A binder at this site had to solve a mixed chemical problem: covering the nonpolar side chains of a helix and a neighbouring strand, while satisfying exposed backbone groups and the charged residues around them. The target was an adenylate cyclase from Flavobacteriales, possibly a single domain of it, and the binder was a 73-residue miniprotein. All structures and outcomes here were computed, and none was tested experimentally.

Target: MKEIERKYLVTDEILHVIKYLQSKKIEQGYISNIDGKTVRVRTKGEKGYLTIKGKTVGISRDEFEYEIPFSDAKHLLTDFCSKVLEKERYDIIIGEKKWEIDVFHGKLEGLIIAEIELESETEEYSLPDWIQKDVSDDPQYYNSNLIEKE

Starting binder: QAMNMTKEEYEEFVKSKEGEIVDDFHYKKIVEKDGKVYRKRYALVPLTDENGDPILRVYPINVLLTDEEAAQQ

Predicted starting complex, target first:
């Protein structure tokens, strides 16, 4: 259960690409974020999830994710999370790789992040033209920190 | 990993997808490679992934411009 991913800021060119795709709405919050370990609640579409992540080492971290009843996820978000992050996720395929495009809303309106999950830390892949800065190593772009942004 | 095509090749590519392309568009982007000038386009194909969720296959395509078209950019 290792998550290996890279994150990028993107140009607004991606908005022209994703306008033809239905997104999945995501709401997420953190019950705990202590010593690099997070307990996250998330709704994605009509499903709910509880996720425990370990400390990041390089571009990887341990991840344990469990589907929970949607109504429980909504309750936990409302009553156990002080802040809730809202975004829409679009999945696209270029070549043989899936990219996840997150369009943020609310206090983060205007932020768009592209993520790619890798099979190894050294996997080679092509960068689409709309990719800008690699922010994988910048903690300010972790969702657990983005949610705190004023 | 944009595919480089002539206009004729691009028309055949679109036809080969049997109308599954929701459409192409260009982002007013010009690409120069090896002395040739291209217009950037995207061909977009809506699909469903293994979980039944919507996903979009994206073909980034550089379509070759004539010398006259390139001069008008």
């Amino acid at each position: 259960m290792k998550e290996i991913e890279r994150k990028y800021l993107v140009t607004d060119e991606i908005l022209h690409v994703i306008k033809y795709l239905q997104s999945k709405k995501i709401e997420q919050g953190y019950i705990s974020n202590i010593d690099g370990k997070t307990v996250r609640v998330r709704t994605k579409g009509e499903k709910g999830y509880l996720t425990i992540k370990g400390k990041t080492v390089g571009i990887s971290r341990d991840e344990f994710e469990y589907e929970i009843p949607f109504s429980d996820a909504k309750h936990l978000l409302t009553d156990f999370c002080s802040k809730v992050l809202e975004k829409e996720r679009y999945d696209i395929i270029i070549g043989e790789k899936k990219w996840e495009i997150d369009v943020f809303h609310g206090k983060l309106e205007g932020l768009i992040i592209a993520e790619i999950e890798l099979e190894s830390e050294t996997e080679e892949y092509s960068l689409p033209d709309w990719i800008q800065k690699d922010v994988s190593d910048d903690p300010q772009y972790y969702n657990s920190n983005l949610i705190e942004k004023e | 990993q944009a595919m480089n095509m002539t206009k004729e090749e691009y028309e055949e590519f679109v036809k080969s997808k049997e109308g599954e392309i929701v459409d192409d568009f260009h982002y007013k982007k010009i690409v120069e490679k090896d002395g040739k000038v291209y217009r950037k386009r995207y061909a977009l194909v809506p699909l469903t992934d293994e979980n039944g969720d919507p996903i979009l296959r994206v073909y980034p395509i550089n379509v070759l411009l004539t010398d006259e078209e390139a001069a008008q950019q």

Mutations always refer to the binder. Each step changed the current lead at two positions, so neither mutation could be judged alone.

Once A2S and P60L were made, the predicted interaction was strengthened, and this variant became the current lead. S2 brushed target S126, which the binder's Q1 had previously packed against. L60 only grazed target I94 and S126, whereas proline had rested on I94. Leucine may suit a strand better, but these light contacts did not explain the gain.

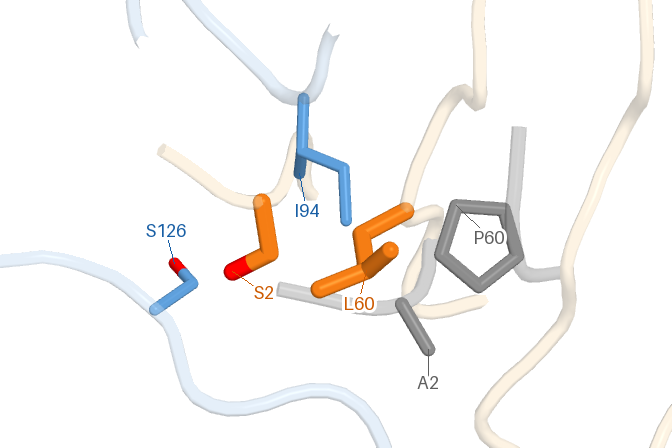
Binder mutations P60L and A2S beside target I94 and S126, with old side chains gray, new ones orange and target residues blue. Dashes in these pictures mark polar contacts in a single prediction; some don't hold up in repeat predictions, and the text doesn't count them.

Carrying D23S and L56F, the binder was predicted to bind far worse than the current lead. D23 had hydrogen-bonded to target Y20. L56 had nestled among target V17, L21 and I92, pairing its backbone with D91 and I93. Neither replacement kept a steady contact and the binder shifted, perhaps because phenylalanine was too bulky.

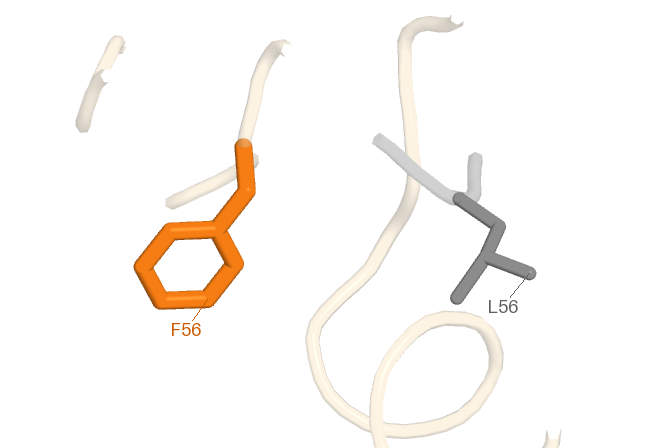
Binder mutation L56F, with the two designs superimposed.

The variant with Q1S and D23I showed a loss of predicted affinity. S1 gained a backbone hydrogen bond to target S126, but I23 could only lie against target Y20, having no polar group to bond with it. The binder's Y42 also lost its hydrogen bonds to target D129.

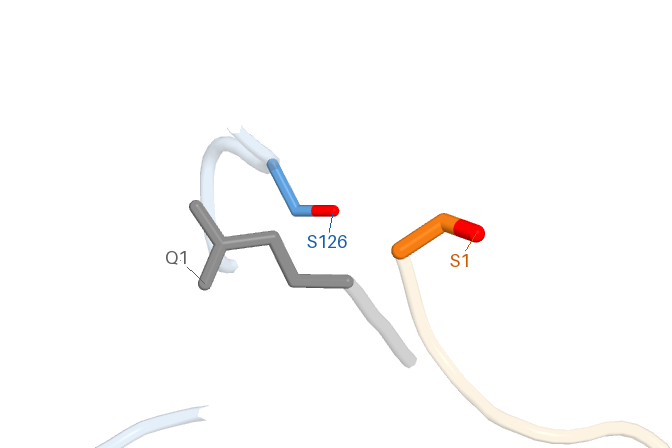
Binder mutation Q1S beside target S126.

Relative to the current lead, Y27H and L56D made the modelled interaction much weaker. H27 kept tyrosine's contact with target E13 but not with D129. D56 preserved the backbone pairing, yet lost target V17 and I92, and the binder moved. A carboxylate was probably costly in such nonpolar surroundings.

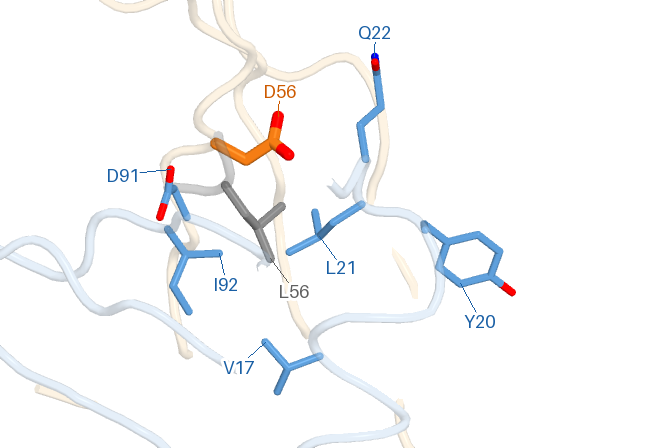
Binder mutation L56D among target V17, Y20, L21, Q22, D91 and I92.

Y42N with R57T gave a much worse predicted binder. Y42, on a strand, had covered target P128, D129 and W130 and hydrogen-bonded to D129; the shorter asparagine held none of them. T57 barely reached target I93, where arginine had packed while also bonding to the backbone of G95.

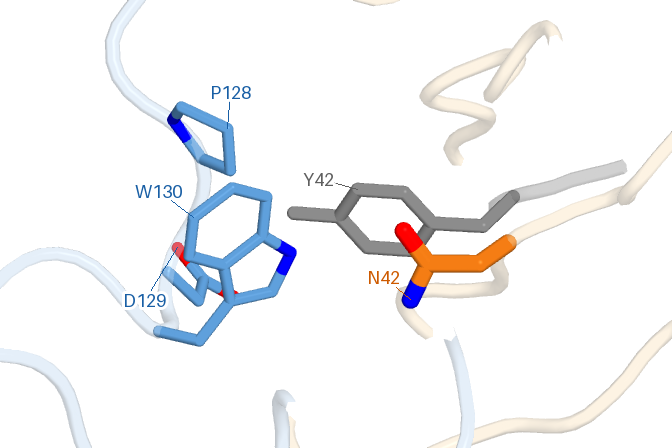
Binder mutation Y42N near target P128, D129 and W130.

The sequence containing Y27E and L56F was predicted to bind far more loosely. No reliable placement emerged, so new contacts could not be read. Plausibly, glutamate was repelled by target E13 and D129, which tyrosine had touched, while phenylalanine crowded leucine's niche.

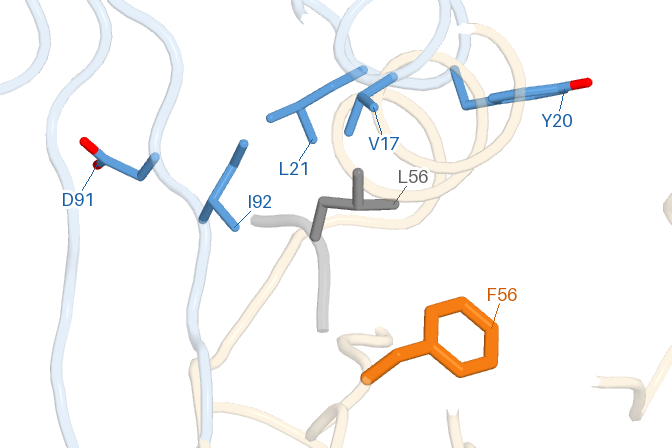
Binder mutation L56F, overlaid on the current lead's pose, with target V17, Y20, L21, D91 and I92.

With V22F and L56I in place, the computed interaction was undermined. F22 leaned on target Y20 as valine had, although the adjacent D23 lost its hold there. I56 kept target L21 and the backbone bond to I93, but gave up V17, I92 and the bond to D91. Isoleucine branches closer to the backbone than leucine, so shape seemed to matter as well as hydrophobicity.

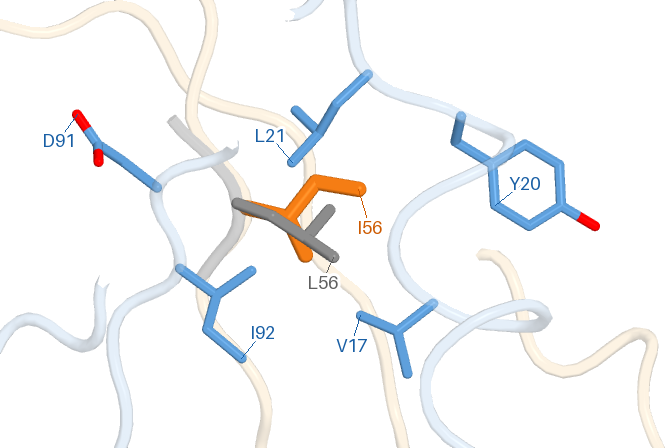
Binder mutation L56I among target V17, Y20, L21, D91 and I92.

A binder carrying K40R and L56F was expected to bind far worse than the current lead. It adopted a different pose, without K40's salt bridge to target D129 or any steady contact from R40 or F56. Every variant containing F56 had now fared very poorly, which cast suspicion on that shared mutation.

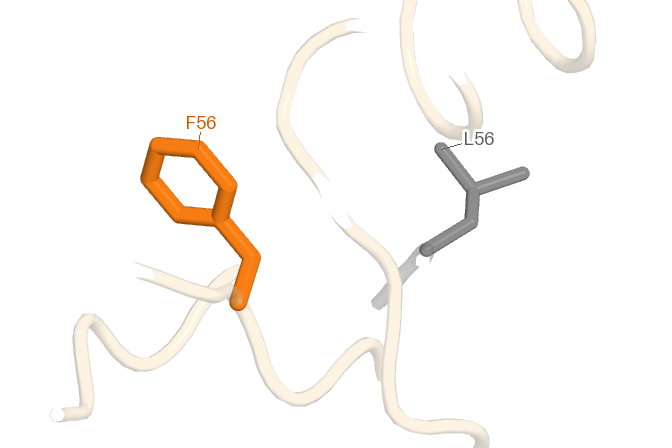
Binder mutation L56F, shown in a superposition of the two designs.

For I55V with L60P, predicted affinity fell. V55 touched target D91 and I92 in addition to I93, and the restored proline returned to I94. Elsewhere, the binder's Y42 exchanged its hydrogen bonds to target D129 for one to E13. Losing the hold on that loop may have outweighed the added contacts.

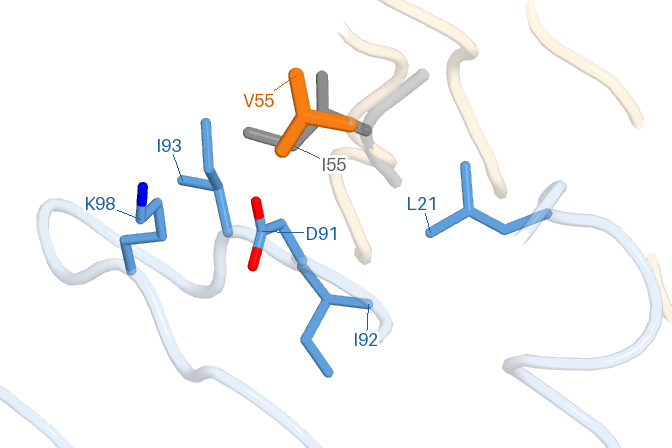
Binder mutation I55V near target L21, D91, I92, I93 and K98.

P54Y and I55K made the modelled interaction weaker than the current lead's. Y54 lay on target Q22, as proline had. K55 kept the contact with target I93 and formed a salt bridge with D91, but also approached K98, whose positive charge may have offset the benefit.

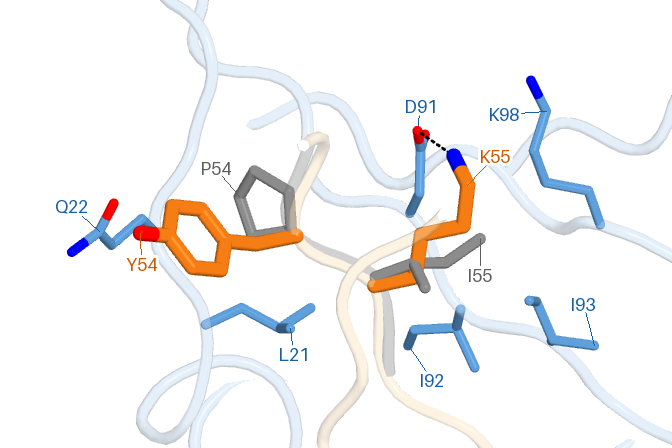
Binder mutations I55K and P54Y with target L21, Q22, D91, I92, I93 and K98.

Q1G with K40M gave a better predicted binder, which became the current lead. G1 skimmed target G95 and S126, much like glutamine. M40 surrendered the salt bridge and only grazed target L127, P128 and D129. However, the binder's K28 and K29 now used their backbones to hydrogen-bond to D129, and K29 also bonded to the backbone of target L127. Removing the lysine may have let these segments settle together.

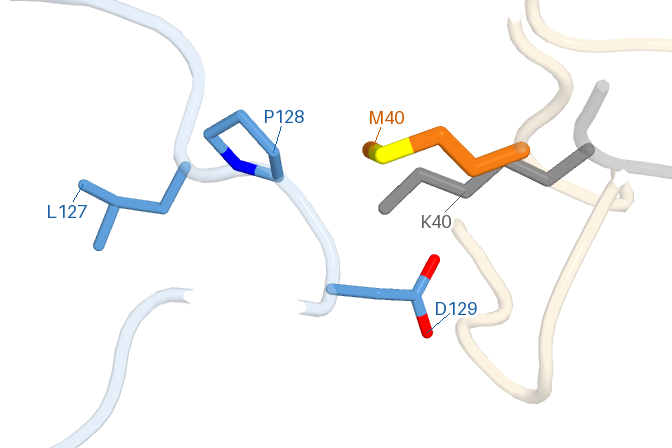
Binder mutation K40M beside target L127, P128 and D129.

The sequence with K28R and L60E bound much more loosely in the prediction. The binder shifted, and R28 lost the backbone bond to target D129 despite keeping its charge. E60 merely brushed target I93 and I94, nonpolar residues likely better suited to leucine, which had packed on I94.

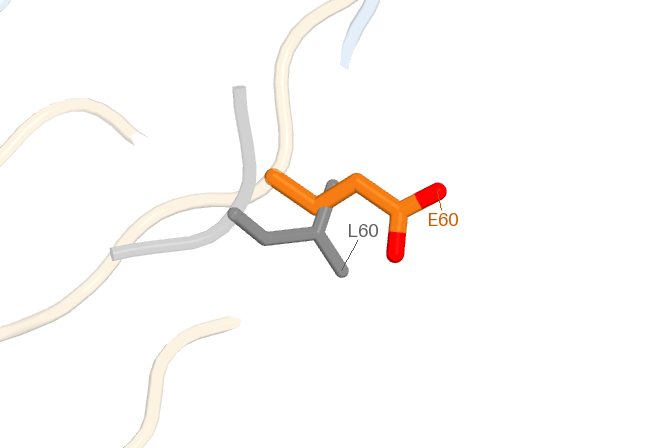
Binder mutation L60E, with the two designs overlaid.

Once D23S and F25I were introduced, the predicted interaction was severely undermined. S23 still bonded to target Y20 but no longer to H16, while I25 lay against H16 as phenylalanine had. The binder's K28 and K29 also lost their bonds to the target loop, suggesting that small changes at the helix could disturb neighbouring contacts.

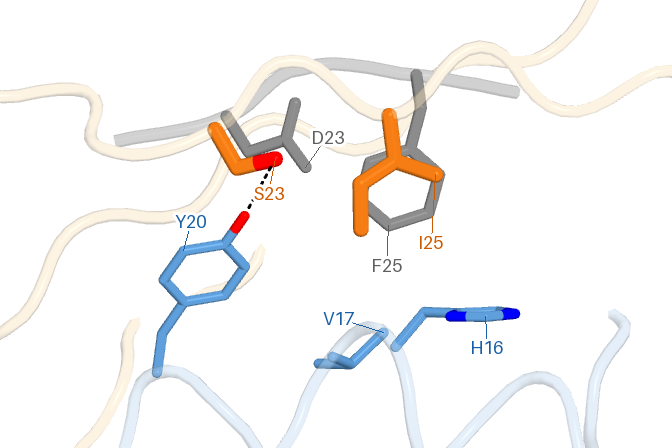
Binder mutations D23S and F25I with target H16, V17 and Y20.

Carrying F25L and M40D, the binder was predicted to bind far worse. It slid to a new position, L25 let go of target H16, and the loop bonds from the binder's K28 and K29 vanished. D40 made no lasting contact, possibly because target D129 repelled it.

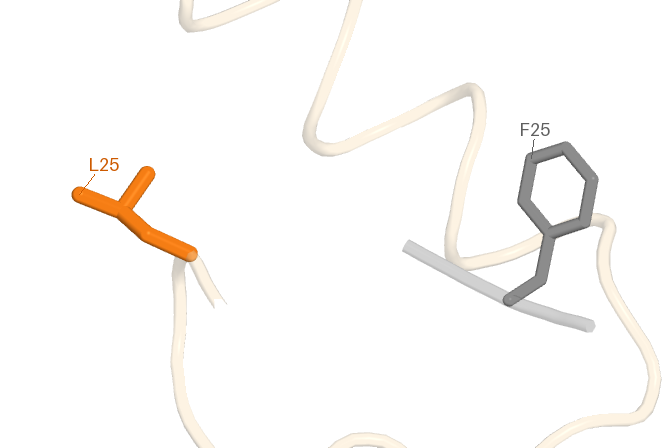
Binder mutation F25L, with the two designs superimposed.

The variant with Y42F and P54N showed a large loss of predicted affinity. F42 still packed on target W130 but, lacking the hydroxyl, lost P128 and the hydrogen bonds to D129. The binder's K28 and K29 released that loop too. N54 only grazed target L21 and Q22, where proline had sat against Q22.

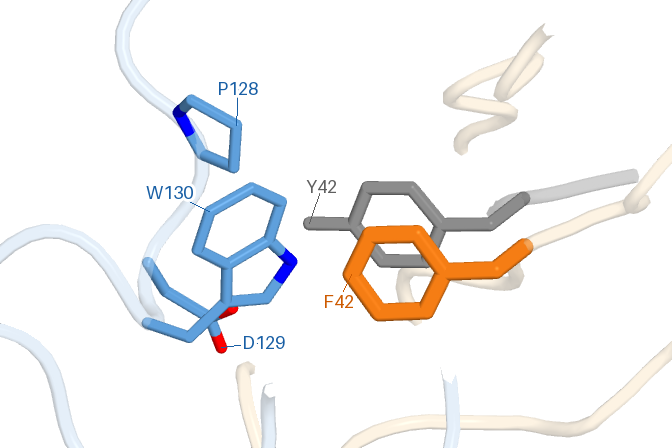
Binder mutation Y42F near target P128, D129 and W130.

Relative to the current lead, D23L and R57W made the computed interaction far weaker. The complex had no dependable pose, leaving the cause uncertain. Leucine could not reproduce aspartate's hydrogen bonds to target H16 and Y20, and tryptophan may have fitted poorly where arginine had rested on target I93.

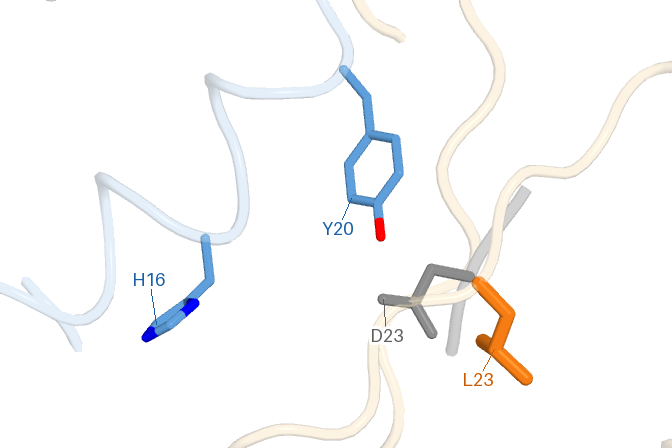
Binder mutation D23L with target H16 and Y20.

The best design overall carried Q1G, A2S, K40M and P60L. It was predicted to bind far better than the starting binder, with a confidently modelled interface.

Final binder: GSMNMTKEEYEEFVKSKEGEIVDDFHYKKIVEKDGKVYRMRYALVPLTDENGDPILRVYLINVLLTDEEAAQQ

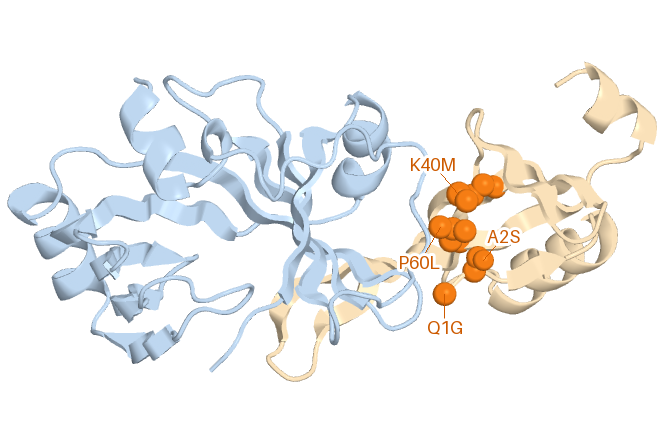
The whole final complex, with the target pale blue, the binder pale orange and side chains differing from the start as orange spheres.

With the caution that mutations came in pairs, the predictions favored a binder holding three parts of this target. Along the target strand, they favored backbone pairing from binder L56 and V58, with leucine filling the niche between target V17, L21 and I92, and with binder I55, R57 and L60 covering target I93 and I94. At the helix, they favored binder D23 bonding to target H16 and Y20, supported by aromatic F25 and Y27 and nonpolar V22 and L44. At the loop around target D129, they favored both the ring and hydroxyl of binder Y42, hydrogen bonds from K28 and K29, and neutral methionine at 40. They argued against aromatic, charged or beta-branched replacements at binder position 56, giving up aspartate at 23, and acidic side chains at 27, 40 or 60.